# Sequence variants of a nanobody against ribosomal protein uL24

The target is large ribosomal subunit protein uL24 from the Terrabacteria group.

Target sequence: MRPKVHVKKGDEVLVIAGKDKGKRGKVQAVFPKEGRVIVEGVNIVKRHVRPNPQMMQGGIIEKPAPIHASNVMIWCSNCNAPRRINKRSENGKKVRVCNKCGTSFDD

Starting nanobody, numbered sequentially along the chain: QLQLVESGGGLVQAGGSMRLSCAASGFSDDDFFGWHRQAPGKQRELVAKIFITVTEYDDSVKGRFTISRDNTKNTVYLQMNSLKVEDTAVYYCAAGDIRDYDEFAYWGQGTQVTVSS

Structure prediction before any mutation:
């Protein structure tokens, strides 16, 4: 059984380690096998794109690259702070909630 | 070797300003910092927290107090403006690991701030 990443696509997160420490952004993708995530505006790398029919001039593009999921904490908008995640049953479903205020991260 | 040493306290008139400093030896970018205060006969209360650029303030000080950190000097500041007599307290610098953002594991000795009317 592969370990699950604690955040999901669409979550707001705070980067707590690495070169992008202190940045916030939405999770754009999750890679459970690697335990990695892509976060908007985080770990931006440059790629050379050669000229092609879709991008006739080519050039350098920037895009976020994966970081380890342990380097982020979920951001609770109600607390305006990084938080740990608890699990709670709501209407017969398990949901991820803020450990301090109980606000659901699953909508 | 982890050490927090506060300074900058003293006597100030109501409406005045004061800046507290906290020398934070042995701490890193993985740590968050806060200022707490304790008035005589009251429980210690959180005033402000900082992690890099993420800040949090108690409602009673919002708009008047500003927490900041100078990483090159390993120093955390509390700028206190529009001081009130109710702000009189011993102010403590504290620190904890960002992964346990609600827990302060390290404490300074405190510095007295007295606001006179």
């Amino acid at each position: 059984m592969r370990p699950k990443v604690h955040v999901k696509k669409g979550d707001e997160v705070l980067v707590i380690a690495g070169k992008d420490k202190g940045k916030r952004g939405k999770v754009q993708a999750v890679f459970p096998k690697e335990g990695r995530v892509i976060v908007e505006g985080v770990n931006i790398v440059k790629r050379h794109v050669r000229p092609n029919p879709q991008m006739m001039q080519g050039g350098i593009i920037e895009k976020p690259a994966p970081i380890h999921a342990s380097n982020v904490m979920i951001w609770c908008s109600n607390c305006n702070a990084p938080r740990r995640i608890n699990k709670r049953s709501e209407n017969g479903k398990k949901v991820r909630v803020c450990n301090k205020c109980g606000t659901s991260f699953d909508d | 070797q982890l050490q927090l040493v506060e300074s900058g306290g003293g006597l100030v008139q109501a409406g005045g300003s004061m800046r507290l400093s906290c020398a934070a030896s042995g701490f890193s970018d993985d740590d968050f910092f806060g200022w707490h205060r304790q008035a005589p006969g009251k429980q210690r209360e959180l005033v402000a927290k900082i992690f890099i650029t993420v800040t949090e303030y108690d409602d009673s000080v919002k708009g008047r107090f500003t927490i900041s950190r100078d990483n090159t000097k390993n120093t955390v500041y509390l700028q206190m403006n529009s001081l009130k007599v109710e702000d009189t307290a011993v102010y403590y610098c504290a620190a904890g690991d960002i992964r346990d953002y609600d827990e302060f594991a390290y404490w300074g000795q405190g510095t007295q701030v007295t606001v006179s009317s």

All structures and binding effects described here are computed, not measured.

## F51H+T53N+Y101F

The predicted effect of F51H+T53N+Y101F is a large decline in affinity from the starting sequence. Beforehand, binder Phe51 rests against target Leu14 and Ile16, binder Thr53 grazes target Gly22, and binder Tyr101 lies against target Pro82. The variant cannot be placed reliably. Polar histidine may suit the two aliphatic side chains poorly, but its effect is not isolated.

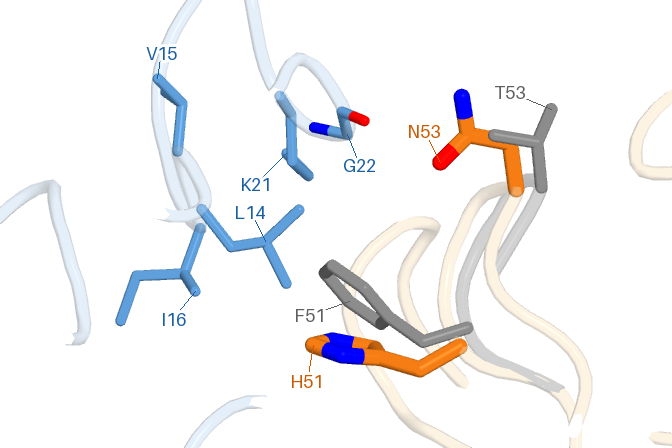
F51H+T53N overlaid on the parent pose near target Leu14, Ile16 and Gly22, with old side chains gray, new ones orange and target residues blue. Throughout, dashed lines are the polar contacts of just the one model drawn; some don't hold up in repeat predictions, and the text doesn't count them.

## E56D+Y101V+D102S

Were the binder to take on E56D+Y101V+D102S, the expected result would be a large loss of binding. The changes shorten binder Glu56 near target Ala81, remove the ring on target Pro82, and eliminate the charge that pairs with target Arg83. No dependable complex emerges to show which matters most.

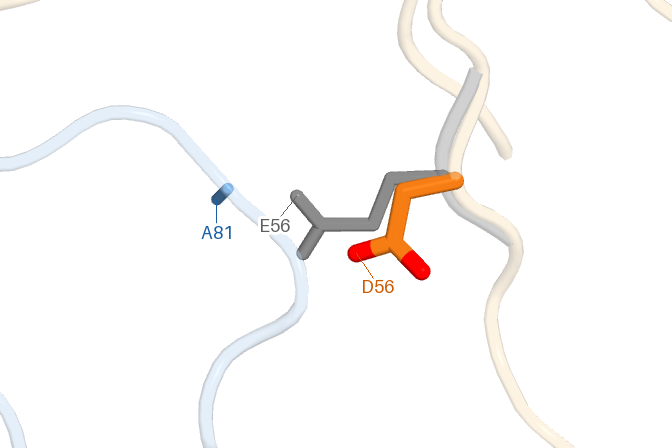
E56D overlaid on the parent pose beside target Ala81.

## F51W

After F51W, the binder shows a large gain in predicted affinity. Tryptophan keeps the contacts with target Leu14 and Ile16 and extends to Lys21 and Gly22, while binder Thr53 gains a hydrogen bond to the target Gly22 backbone. The larger indole probably covers this patch more fully. This variant becomes the parent sequence.

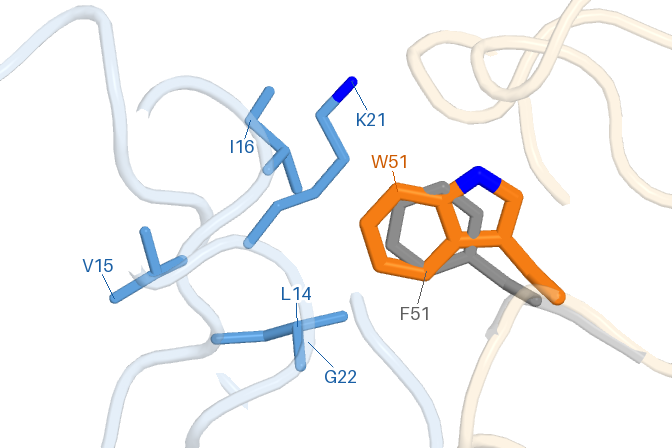
F51W with target Leu14, Ile16, Lys21 and Gly22.

## V54W

Following V54W, the binder is predicted to bind less tightly than the parent sequence. Like valine, tryptophan contacts target Leu14 and Trp75, and it adds packing against target Arg24 and a hydrogen bond to the Gly22 backbone. However, binder Thr53 loses its own bond to that backbone, an exchange that appears unfavorable.

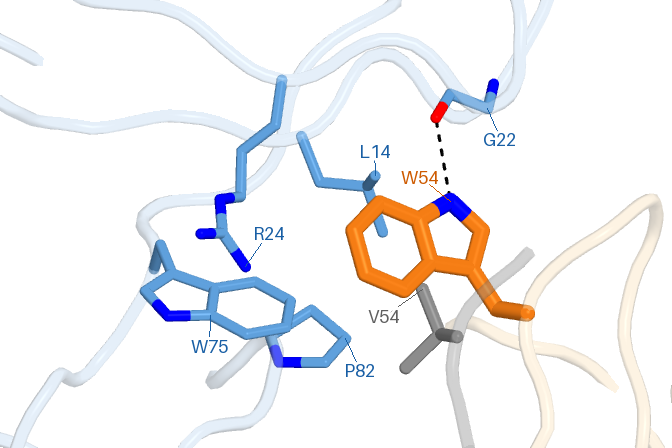
V54W with target Leu14, Gly22, Arg24 and Trp75.

## D30S+R99A+D100T

With D30S+R99A+D100T in place, modelled binding falls. Binder position 30 trades a salt bridge to target Lys21 for a hydrogen bond, position 99 largely leaves target Ile16, and position 100 loses its salt bridge to target Arg84. Binder Thr53 and Asp102 also lose their bonds to target Gly22 and Lys100, respectively. A new salt bridge from binder Glu56 to target Arg83 apparently cannot compensate.

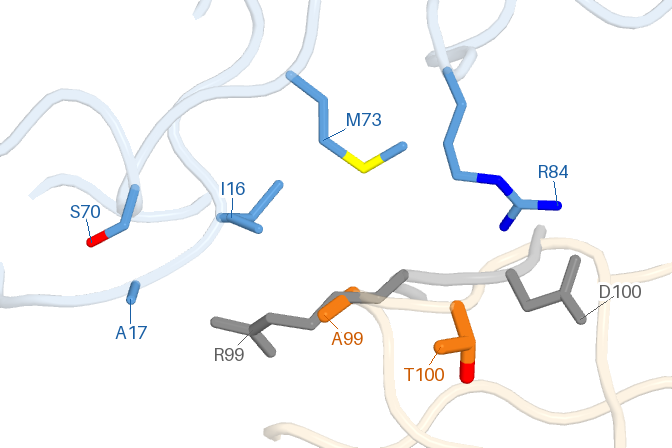
R99A+D100T with target Ile16, Ser70, Met73 and Arg84.

## D30E+T55I

The binder receives D30E+T55I, and the predicted outcome is improved binding. Binder position 30 gives up its salt bridge to target Lys21, and position 55 has no lasting target contact before or after. Binder Thr53 gains packing against target Gly22, while binder Trp51 loses it against target Lys21. These contacts do not readily explain the gain. Both changes enter the parent sequence.

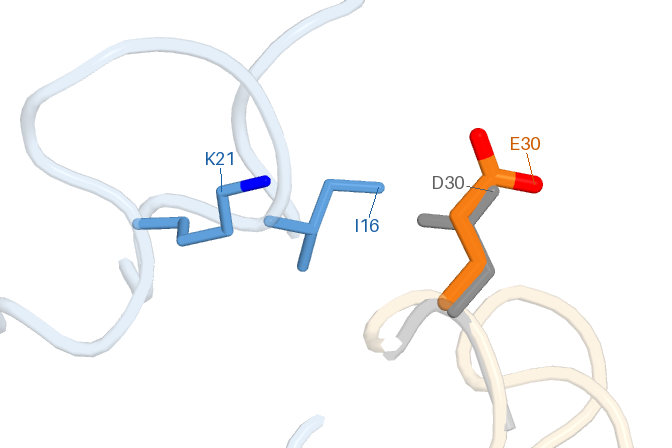
D30E with target Ile16 and Lys21.

## W51L

The computed effect of W51L is a steep decline in affinity. In the parent sequence, Trp51 spans target Leu14, Ile16 and Gly22, whereas the leucine variant has no reliable bound arrangement. Hydrophobicity alone seems insufficient without the broad, flat ring.

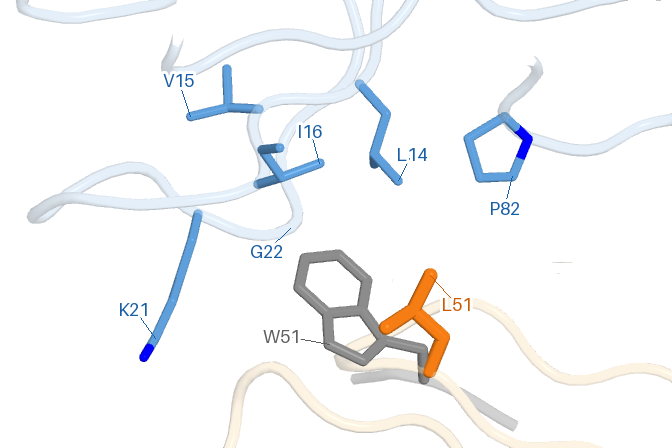
W51L with target Leu14, Ile16 and Gly22.

## V54Y

Were the binder to adopt V54Y, the predicted result would be a loss of binding. Tyrosine retains the contacts with target Leu14 and Trp75 and takes over both packing and hydrogen bonding at target Gly22 from binder Thr53. As with V54W, a bulky aromatic seems to compete with its neighbor.

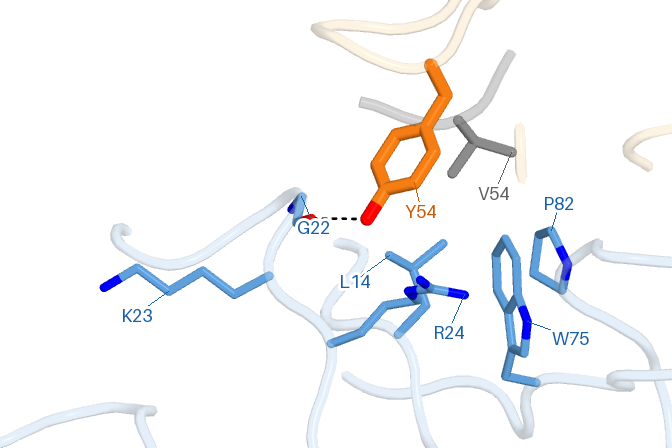
V54Y with target Leu14, Gly22 and Trp75.

## I52V+R99K+Y101L

After I52V+R99K+Y101L, the binder shows a large loss in computed affinity. In the parent sequence, Ile52 meets target Lys21, Arg99 meets target Ile16, and Tyr101 covers target Ala81 and Pro82. All three replacements are smaller and may weaken packing, but the variant's placement is too uncertain to tell.

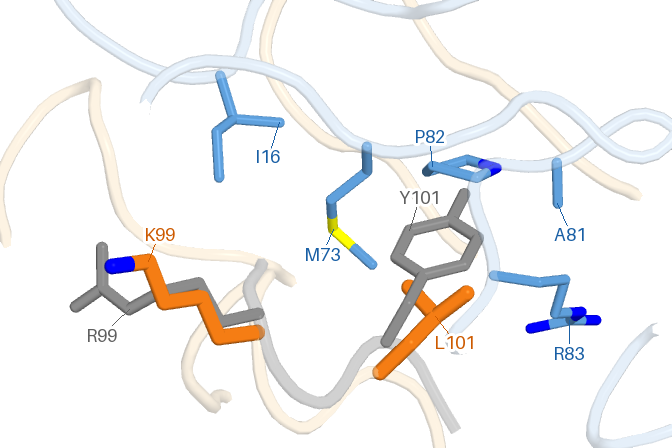
R99K+Y101L with target Ile16, Ala81 and Pro82.

## R99E+D102E

Following R99E+D102E, the binder is expected to bind far less tightly. One change reverses the charge of the residue lying against target Ile16, and the other lengthens the acid that bridges target Arg83 and Lys100. Without a trustworthy structure the cause is unresolved, although extra negative charge evidently need not help near these basic residues.

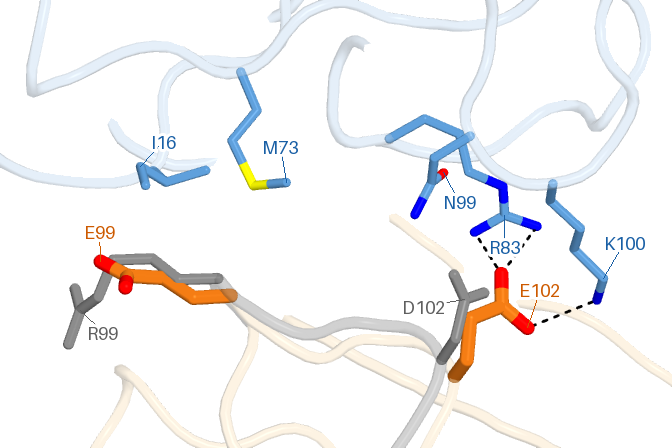
R99E+D102E with target Ile16, Arg83 and Lys100.

## D102Q

With D102Q in place, predicted binding falls. Binder Asp102 forms salt bridges with target Arg83 and Lys100, whereas neutral glutamine only brushes these residues and target Asn99. This single change suggests that charge pairing contributes here.

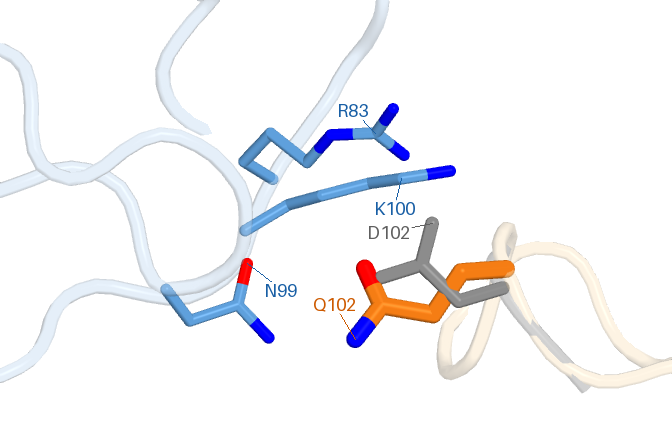
D102Q with target Arg83, Asn99 and Lys100.

## D29Y+W51F

The changes D29Y+W51F are made, and the modelled outcome is a large decline in binding. Binder position 29 still touches target Lys21 but loses its salt bridge. Binder Phe51 contacts target Leu14 and Ile16 without reaching Gly22, and binder Thr53 loses its hold on that glycine. This mirrors F51W and points to the smaller ring, though D29Y may contribute.

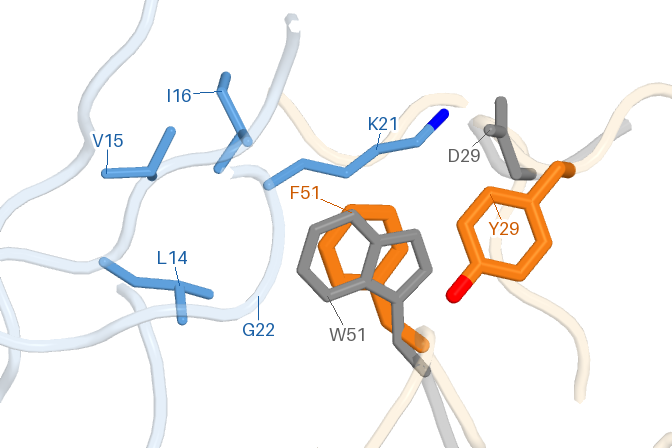
D29Y+W51F with target Leu14, Ile16, Lys21 and Gly22.

## R99M+Y101W+D102Y

For R99M+Y101W+D102Y, the affinity prediction is a large decline from the parent sequence. The changes replace the residues lying against target Ile16, Ala81 and Pro82 and remove the acid facing target Arg83 and Lys100. No reliable complex results. By analogy with D102Q, the lost charge may account for part of the decline.

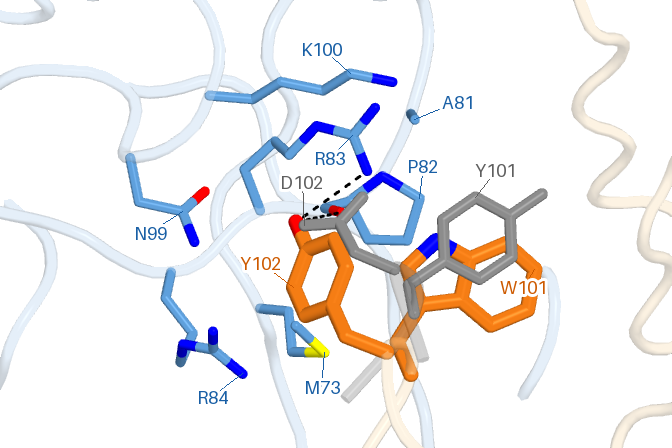
Y101W+D102Y with target Ala81, Pro82, Arg83 and Lys100.

## W51M+I52Q

Were the binder to carry W51M+I52Q, a large loss of binding would be expected. Flexible methionine replaces the indole on target Leu14, Ile16 and Gly22, and polar glutamine replaces the isoleucine against target Lys21. Both could erode nonpolar packing, but the bound geometry is uncertain.

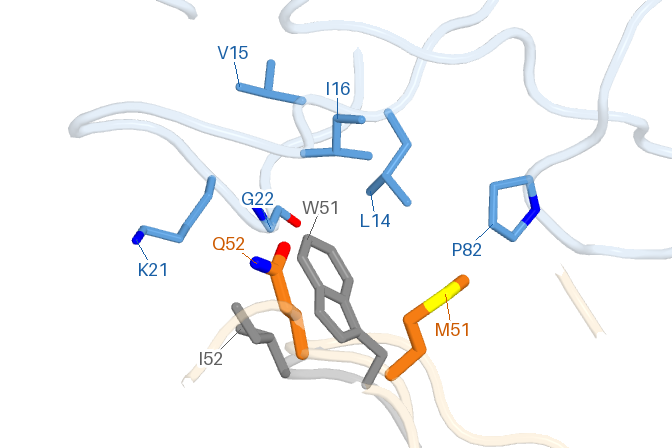
W51M+I52Q overlaid on the parent pose near target Leu14, Ile16, Lys21 and Gly22.

## T53H+Y101M

After T53H+Y101M, predicted affinity lies far below that of the parent sequence. Binder His53 lacks threonine's hydrogen bond and packing at target Gly22, while binder Met101 preserves the contacts with target Ala81 and Pro82. At target Lys21, binder Glu30 gains packing and a salt bridge as binder Asp29 loses packing. The loss at position 53 is a plausible cause, though the missing ring at 101 may also matter.

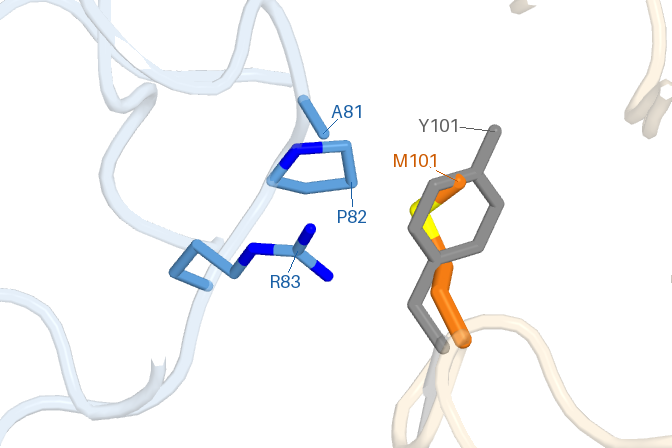
Y101M with target Ala81, Pro82 and Arg83.

## E30D+F32A+Y101W

Following E30D+F32A+Y101W, the binder is predicted to bind more tightly. Binder Asp30 regains its salt bridge to target Lys21, binder position 32 has no lasting target contact in either form, and binder Trp101 keeps target Pro82 but no longer packs against Ala81.

Elsewhere, binder Trp51 returns to target Lys21, binder Glu56 pairs with target Arg83, and binder Arg99 hydrogen bonds to the target Ser70 backbone. Binder Asp29 loses its contacts with target Lys21, and binder Thr53 loses packing against target Gyl22's position while keeping its hydrogen bond. No single change can be credited, and all three enter the parent sequence.

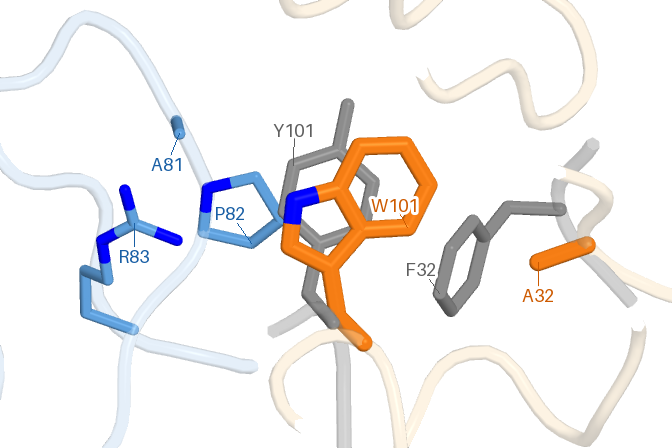
F32A+Y101W with target Ala81, Pro82 and Arg83.

## W51Y+R99K+W101Y

With W51Y+R99K+W101Y in place, computed binding falls sharply. Binder Tyr51 hydrogen bonds to the target Ile16 backbone but, of tryptophan's packing partners, keeps only target Leu14. Binder Lys99 retains its contacts with target Ile16 and Arg84 but loses the bond to Ser70. Binder Tyr101 stays on target Pro82, and binder Ile52 gains contact with target Gly22. Reduced coverage at position 51 is a likely contributor.

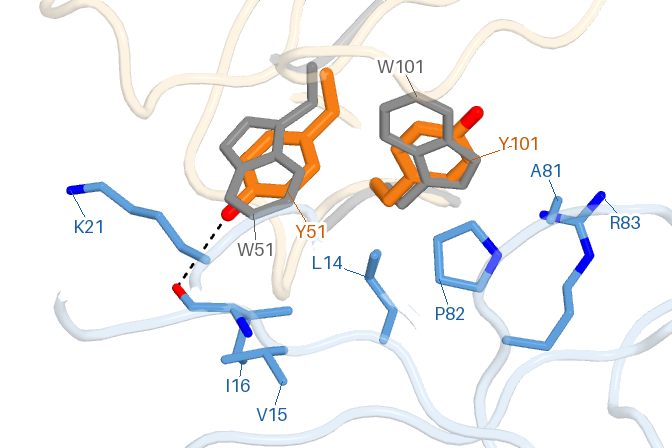
W51Y+W101Y with target Leu14, Ile16, Lys21 and Pro82.

## E56D

The single change E56D is made, and the predicted outcome is a large decline in binding. Binder Glu56 forms a salt bridge with target Arg83, whereas aspartate makes no persistent target contact. With the same charge but one less methylene, it probably cannot reach.

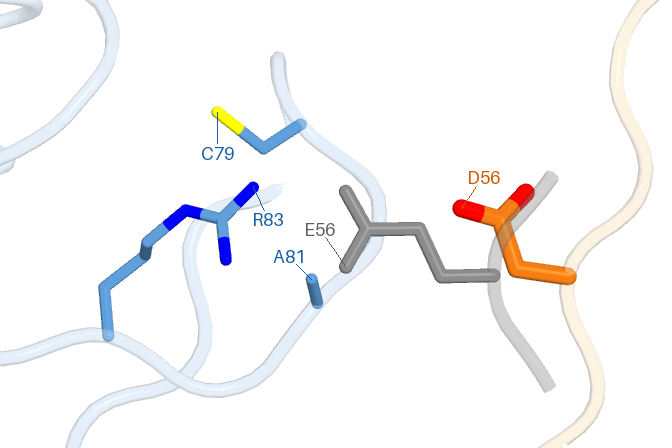
E56D with target Cys79, Ala81 and Arg83.

## K49D+W51V+W101F

The predicted effect of K49D+W51V+W101F is a large drop in affinity. Binder Lys49 lies near the like-charged target Arg83, so an acid could in principle relieve repulsion. However, the variant also removes the indole spanning target Leu14, Ile16, Lys21 and Gly22 and shrinks the ring on target Pro82. It cannot be positioned with confidence, and the effect of K49D alone remains unknown.

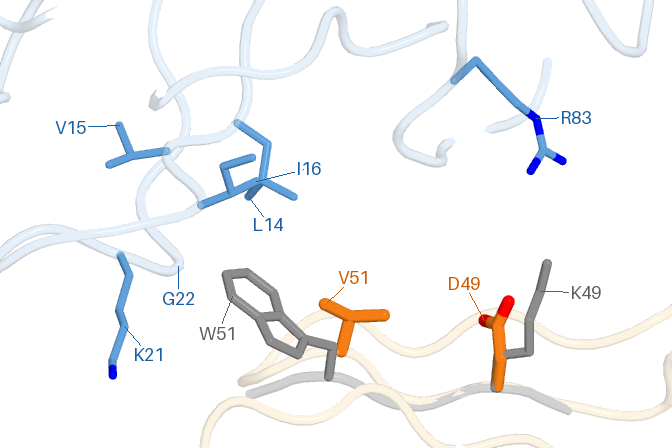
K49D+W51V overlaid on the parent pose near target Leu14, Ile16, Lys21 and Arg83.

## Final sequence and target preferences

The highest-ranked variant carries F32A+F51W+T55I+Y101W, with position 30 back at aspartate. Its interface is modelled with confidence, and its predicted binding is far better than that of the starting sequence.

Final sequence: QLQLVESGGGLVQAGGSMRLSCAASGFSDDDAFGWHRQAPGKQRELVAKIWITVIEYDDSVKGRFTISRDNTKNTVYLQMNSLKVEDTAVYYCAAGDIRDWDEFAYWGQGTQVTVSS

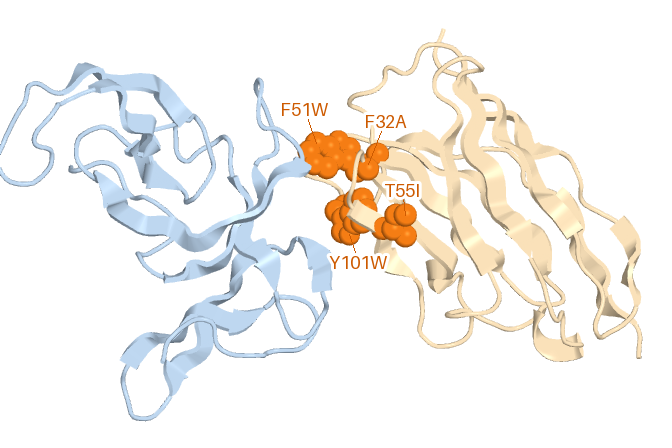
The final complex, with the target pale blue, the binder pale orange and side chains that differ from the start as orange spheres.

The predictions most clearly favor tryptophan at binder position 51 in CDR2, covering target Leu14, Ile16, Lys21 and Gly22. Beside it, they favor a compact valine at 54 against target Leu14 and Trp75, and a glutamate at 56 long enough to reach target Arg83. The preferred variants also keep binder Ile52 against target Lys21 and binder Thr53 bonded to the target Gly22 backbone, although neither is varied alone.

In CDR3, the predictions favor aspartate at 102 facing target Arg83. With less direct support, they favor binder Ile98 and Arg99 against target Ile16, binder Asp100 paired with target Arg84, and a large aromatic at 101 on target Pro82. An acid in CDR1 complements target Lys21.

The predictions argue against smaller side chains at binder position 51, bulky aromatics at 54, a shorter acid at 56 and loss of the charge at 102.